Side-chain replacements in an antibody Fv directed at a Tsi6 domain-containing protein

The target is a Tsi6 domain-containing protein from Cellvibrionaceae, or possibly one domain of it: MNLLNVERAALQAIDKFTNQKIINTNDPSIQSILAQLNFIASCAKQGKNPRSSLPEGKSFTYGIISSREFASPDELELKKYLIEVDKELYPEAYKS

The starting Fv, with its residues marked VH or VL below and numbered sequentially along each chain, is: VH: QVQLVQSGAEVKKPGSSVKVSCKASGGSFRNYIVSWVRQAPGQGLEWMGGIFVIFNKANYAQKFQGRVTITADESSAYMELSSLRSEDTAVYYCATTGNSGLYWASAYWGQGTLVTVSS VL: DIQMTQSPSTLSASVGDRVTITCRASQNIDNNLAWYQQKPGKAPNLLIYKASNLFTGVPSRFSGSGSGTEFTLTISSLQPDDLATYYCQQLYPPATFGQGTKVEVK

All structures and outcomes here are computed by a structural model and, however plausible, remain untested by experiment.

The first variant combines VH Phe52Arg and Phe55Tyr in CDR-H2. VH Phe52 lies against target Asn38, Phe39 and Ser42, and VH Phe55 against target Gln36, Phe39, Leu54, Pro55 and Phe60. Predicted binding is much weaker, and no reliable pose emerges. A charge and a hydroxyl group may be hard to accommodate on this largely nonpolar patch.

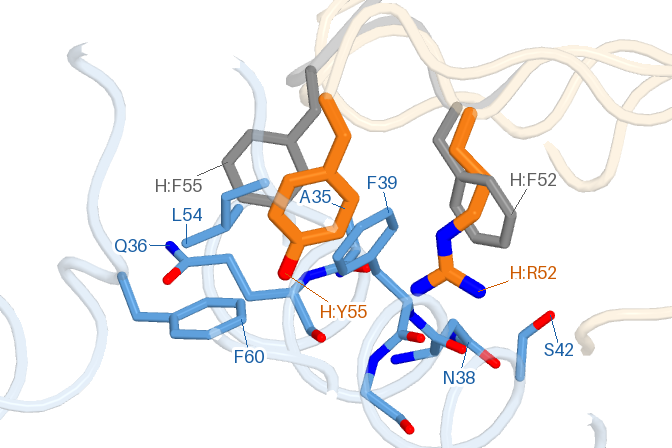
VH Phe52Arg and Phe55Tyr overlaid on the parent pose near target Phe39 and Phe60, with old side chains gray, new ones orange and target residues blue. Throughout, dashed lines are the polar contacts of just the one model drawn; only those that persist from model to model count as bonds in the text.

VH Tyr103Asn is paired with VL Tyr92Lys. The CDR-H3 tyrosine only grazes target Asn38, whereas the CDR-L3 tyrosine hydrogen-bonds to target Glu7 and rests on Lys45. This variant underperforms badly in silico and cannot be placed with confidence. Lysine could pair with target Glu7, but might also be repelled by Lys45.

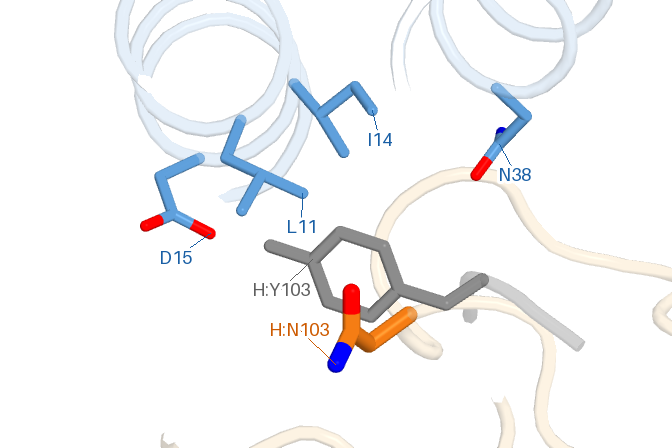
VH Tyr103Asn overlaid on the parent pose near target Ile14 and Asn38.

The next replacements are VH Ile54Leu, at a residue packed against target Ala35, and VH Tyr103Ile, at the light contact with target Asn38. The pair ranks better and becomes the parent sequence. VH Leu54 brushes target Ser32, Ala35, Gln36 and Lys58, while VH Ile103 meets target Ile14 and makes a backbone hydrogen bond to Asn38. These new CDR-H3 contacts may help, although neither replacement is tested alone.

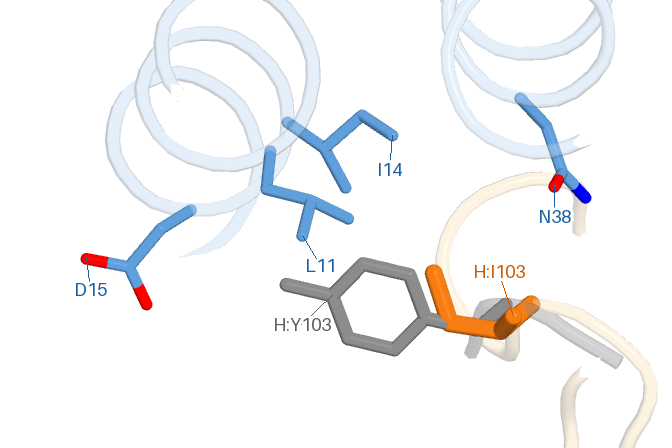
VH Tyr103Ile beside target Leu11, Ile14 and Asn38.

VH Phe55Gly removes the ring next to target Phe39 and Phe60, and VL Tyr92Phe removes the hydroxyl that bonds to target Glu7. Predicted binding is sharply reduced, with no dependable pose. Lost packing, the lost hydrogen bond or both could be responsible.

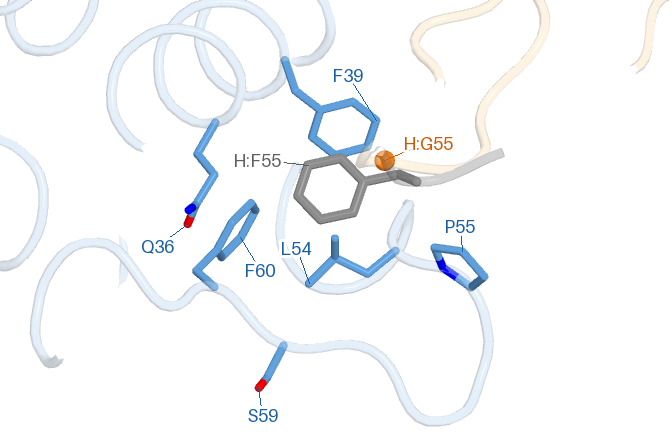
VH Phe55Gly overlaid on the parent pose near target Phe39, Leu54 and Phe60.

VH Tyr32Arg alters a CDR-H1 residue in slight contact with target Gln31, and VH Ile103Ser alters the one against target Ile14 and Asn38. Together they are expected to hurt considerably, and the complex is left uncertain. Serine presumably offers target Ile14 too little nonpolar surface, though the arginine may also contribute.

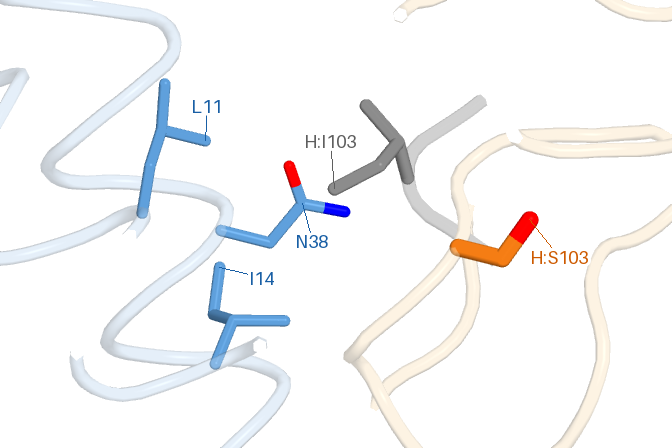
VH Ile103Ser overlaid on the parent pose near target Ile14 and Asn38.

In the variant with VH Lys57Val and Leu102Tyr, the original lysine lies on target Phe39 and hydrogen-bonds to the Ser53 backbone, while the leucine has no stable contact. Predicted binding is improved, and both replacements enter the parent sequence. VH Val57 packs against target Phe39 and Pro55, and VH Tyr102 stays clear of the target. Elsewhere, VH Asn31 gains a hydrogen bond to the target Pro28 backbone, while VH Phe55, Asn59 and Ser100 lose contacts with target Pro55, Gln46 and Leu34, respectively. A compact nonpolar side chain plausibly suits this patch better than a charged one.

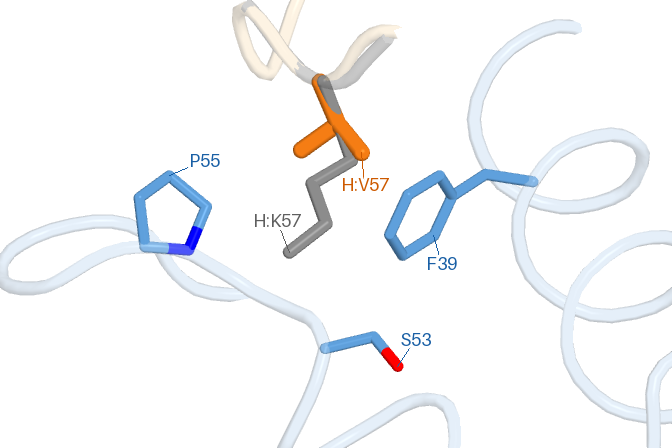
VH Lys57Val beside target Phe39, Ser53 and Pro55.

VH Ile103Tyr restores tyrosine where isoleucine now touches target Leu34 and Asn38, and VL Pro94Leu changes a residue with no persistent contact. The variant outperforms the parent sequence in silico and succeeds it. VH Tyr103 lies against target Ala35 and Asn38, and VL Leu94 just reaches target Gln46. VL Tyr92 adds packing on target Glu7 and Ala41 and a hydrogen bond to the Ala41 backbone, and VL Asp30 no longer sits near the like charge of target Glu7. Better seating of VL may outweigh the hydrogen bonds lost from VH Asn31 to target Pro28 and from VL Asn28 to target Lys45.

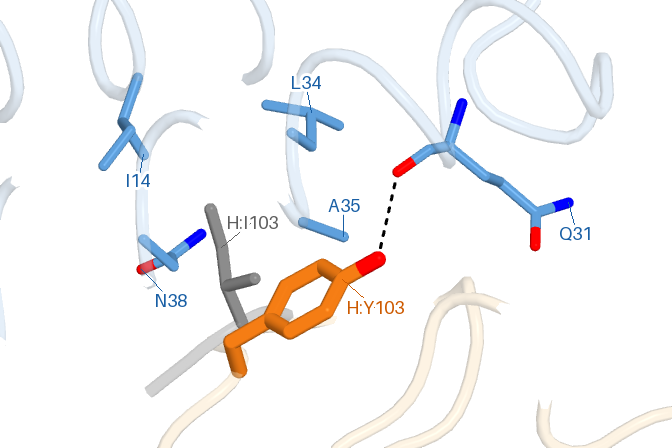
VH Ile103Tyr beside target Leu34, Ala35 and Asn38.

VH Asn31Gln and Asn99Gln lengthen two amides, the first packed on target Gln31 and Ser32, the second hydrogen-bonded to target Gln31. The result ranks worse. VH Gln31 keeps its neighbors, while VH Gln99 reaches target Asn26 and bonds to target Gln31 through backbone. Packing on target Asn38 passes from VH Trp104 to VH Ile33, suggesting that the longer side chains shift the fit.

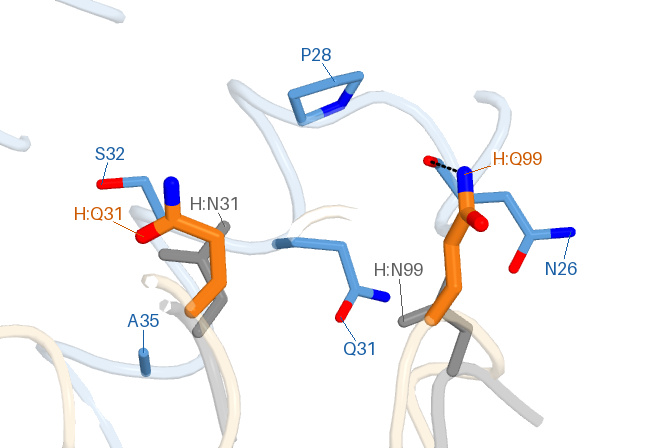
VH Asn31Gln and Asn99Gln beside target Asn26, Gln31 and Ser32.

VH Asn31Leu comes with VH Tyr32Thr, changing the contact with target Gln31 and Ser32 and the adjacent light touch on Gln31. Predicted binding is far weaker. The leucine retains the packing and the threonine loses contact. So small a difference does not explain the size of the effect.

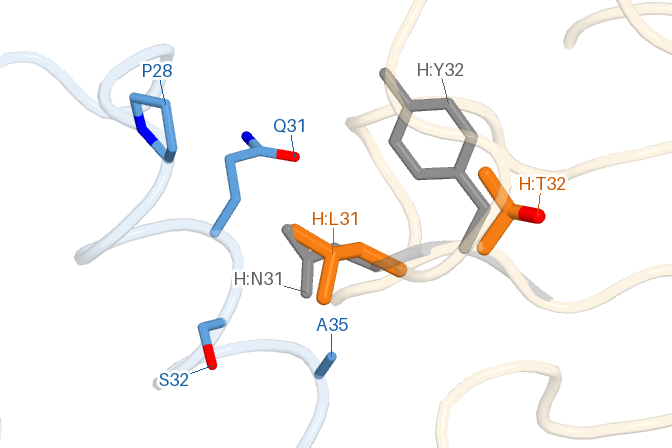
VH Asn31Leu and Tyr32Thr near target Gln31 and Ser32.

VH Leu54Ile reverts the residue skimming target Ser32, Ala35, Gln36 and Lys58, while VH Phe55Asn replaces the ring against target Gln36, Phe39, Leu54 and Phe60. The variant ranks far worse and lacks a credible pose. Since the starting Fv docks with isoleucine, the small polar asparagine is the likelier cause.

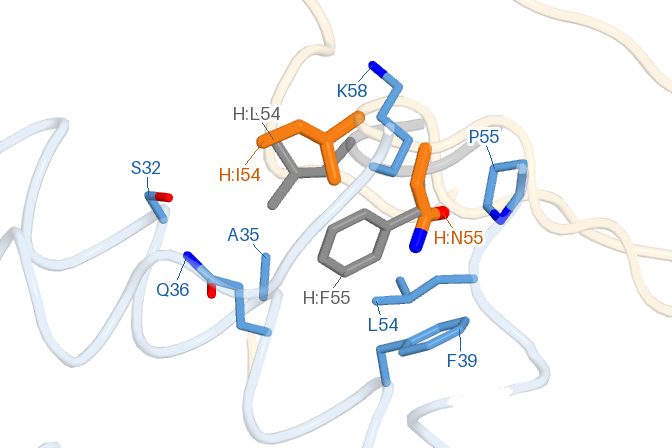
VH Leu54Ile and Phe55Asn overlaid on the parent pose near target Ala35, Phe39 and Leu54.

VH Phe52Trp enlarges the ring on target Asn38, Phe39 and Ser42, and VH Leu54Pro alters the loose contact around target Ala35. Predicted binding is greatly reduced. Yet the tryptophan keeps target Phe39 and Ser42 and hydrogen-bonds to Asn38, the proline has a backbone hydrogen bond with target Lys58, and VH Asn31 regains its bond to target Pro28. The contacts do not account for the outcome, which might reflect strain in CDR-H2.

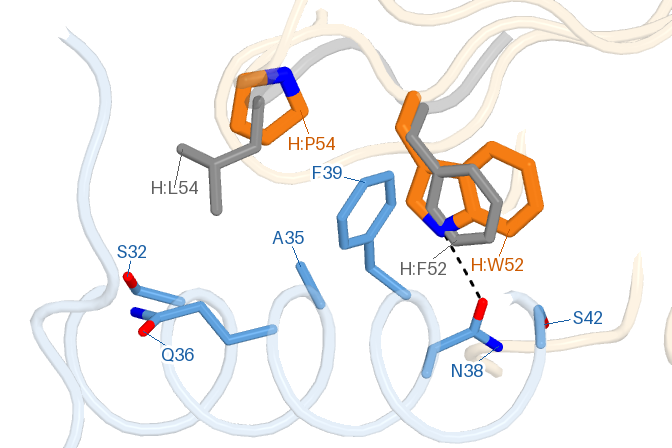
VH Phe52Trp and Leu54Pro beside target Ala35, Asn38 and Phe39.

Another variant joins VH Phe55Leu, at the ring beside target Phe39 and Phe60, to VL Leu94Arg, at the edge of target Gln46. It underperforms by a wide margin in silico, with no trustworthy pose. Nonpolar character alone may be insufficient at VH 55, but the added charge confounds that reading.

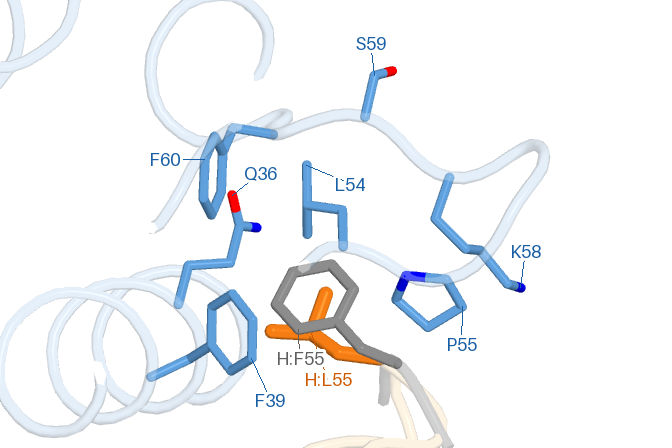
VH Phe55Leu near target Phe39, Leu54 and Phe60.

VH Val57Lys returns lysine to the site on target Phe39 and Pro55, and VH Asn99Ser shortens the hydrogen-bond partner of target Gln31. The combination is expected to hurt greatly. The lysine keeps only target Phe39, leaving Pro55 to VH Phe55, and the serine merely grazes target Asn26 and Gln31. VL Tyr92 also loses its packing on target Glu7 and its bond to Ala41, so the disturbance appears to spread across the interface.

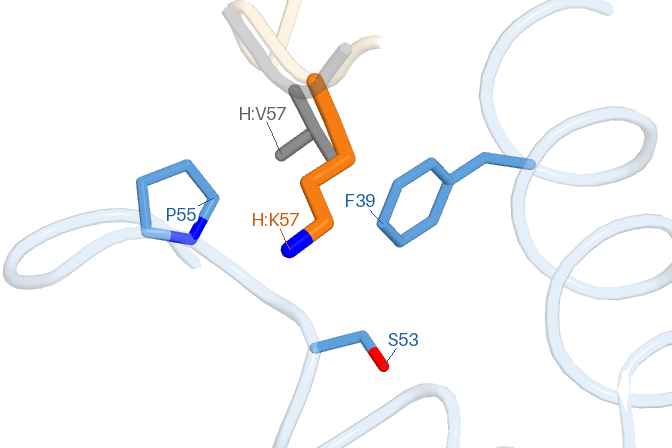
VH Val57Lys beside target Phe39, Ser53 and Pro55.

VH Phe55His and Tyr103Phe exchange the rings that face target Phe39 and Phe60, and target Ala35 and Asn38, respectively. Predicted binding is much weaker, and the pose is unresolved. Histidine is probably too small and polar for the patch, although the missing tyrosine hydroxyl could matter too.

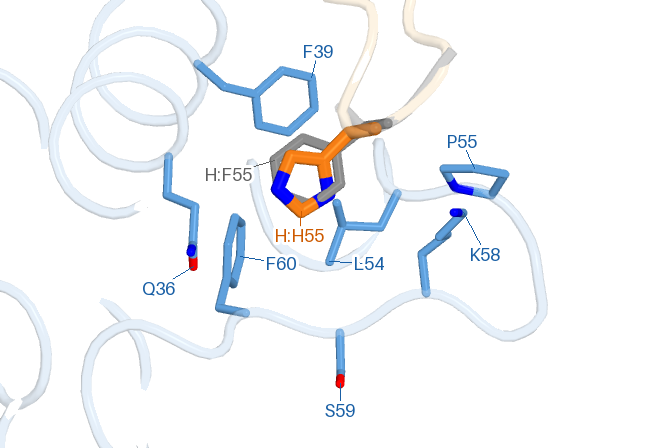
VH Phe55His overlaid on the parent pose near target Phe39, Leu54 and Phe60.

VH Leu54Tyr, at the light contact around target Ala35, accompanies VL Pro93Arg, where proline packs on target Ser42, Lys45 and Gln46. This variant ranks worse. The tyrosine packs more closely and hydrogen-bonds to target Ser32, Gln36 and Thr61, but the arginine retains only target Gln46, although VL Leu94 now packs there too. VL Tyr92 loses target Glu7 and VH Asn31 loses target Ser32, losses that seem to outweigh the new bonds.

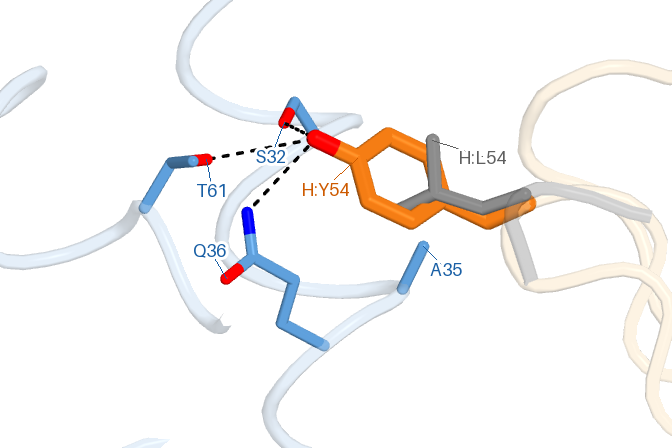
VH Leu54Tyr beside target Ser32, Gln36 and Thr61.

VH Leu54Gly and VL Leu94Ile modify two peripheral contacts, around target Ala35 and at target Gln46. Predicted binding is reduced. The glycine only brushes target Lys58 and the isoleucine makes no lasting contact, so even light touches may contribute.

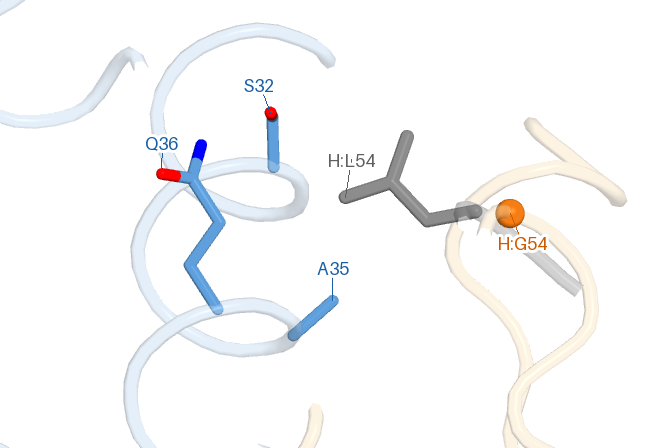
VH Leu54Gly near target Ser32, Ala35 and Gln36.

VH Asn99Lys replaces the amide bonded to target Gln31, and VL Tyr92Trp the phenol bonded to target Glu7 and the Ala41 backbone. The variant underperforms in silico. The lysine packs on target Gln31, the tryptophan covers target Leu11, Ala41, Ser42 and Lys45, and VH Tyr102 reaches target Ile14 and Thr18. The extra packing apparently does not compensate for the hydrogen bonds lost at both positions.

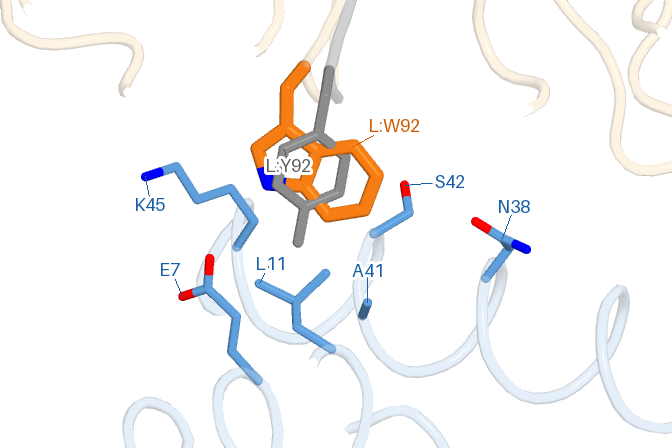
VL Tyr92Trp beside target Glu7, Leu11, Ala41 and Lys45.

VH Phe52Asp puts a carboxylate in place of the ring on target Asn38, Phe39 and Ser42, and VH Asn59Gly removes a side chain skimming target Ser42, Gln46 and Lys48. The pair ranks far worse, with no convincing pose. Burying a charge against target Phe39 is a likely cost.

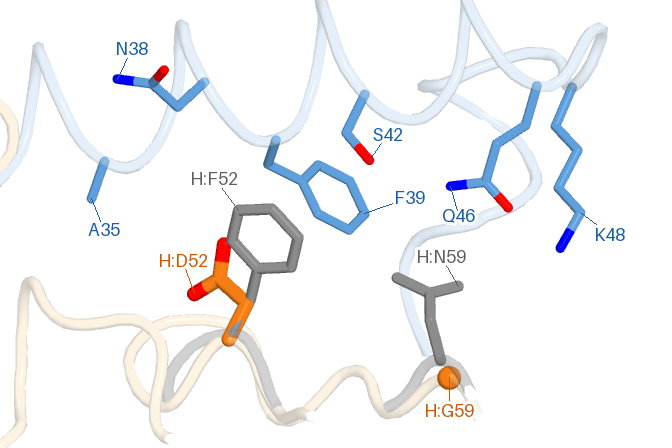
VH Phe52Asp and Asn59Gly overlaid on the parent pose near target Phe39, Ser42 and Gln46.

The best design carries VH Ile54Leu, Lys57Val and Leu102Tyr with VL Pro94Leu. It ranks far better than the starting Fv and has a confidently predicted interface: VH: QVQLVQSGAEVKKPGSSVKVSCKASGGSFRNYIVSWVRQAPGQGLEWMGGIFVLFNVANYAQKFQGRVTITADESSAYMELSSLRSEDTAVYYCATTGNSGYYWASAYWGQGTLVTVSS VL: DIQMTQSPSTLSASVGDRVTITCRASQNIDNNLAWYQQKPGKAPNLLIYKASNLFTGVPSRFSGSGSGTEFTLTISSLQPDDLATYYCQQLYPLATFGQGTKVEVK

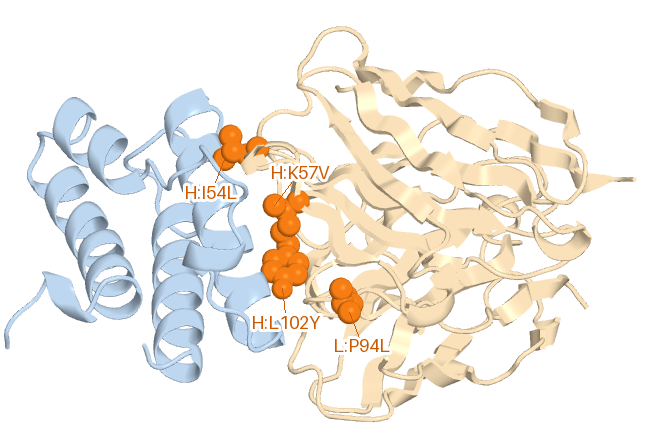
The final complex, with the target pale blue, the Fv pale orange and side chains that differ from the start as orange spheres.

For this target, the predictions favor a nonpolar cluster around the helical residue Phe39 and the neighboring loop residues Leu54, Pro55 and Phe60, supplied by phenylalanines at VH 52 and 55 and valine at VH 57. Along the target helix, they favor asparagines at VH 31 and 99 facing Gln31, leucine at VH 54, and VH Tyr103 and Trp104 around Asn38, although isoleucine also serves at VH 103. In VL, they favor Tyr92, which hydrogen-bonds to target Glu7 and Ala41, and the compact Pro93 against target Ser42, Lys45 and Gln46. They disfavor charge near target Phe39, any tested substitute for either phenylalanine, and trading the hydrogen bonds of VH Asn99 and VL Tyr92 for bulk. Because every variant changes two residues, these preferences are inferences from recurring patterns.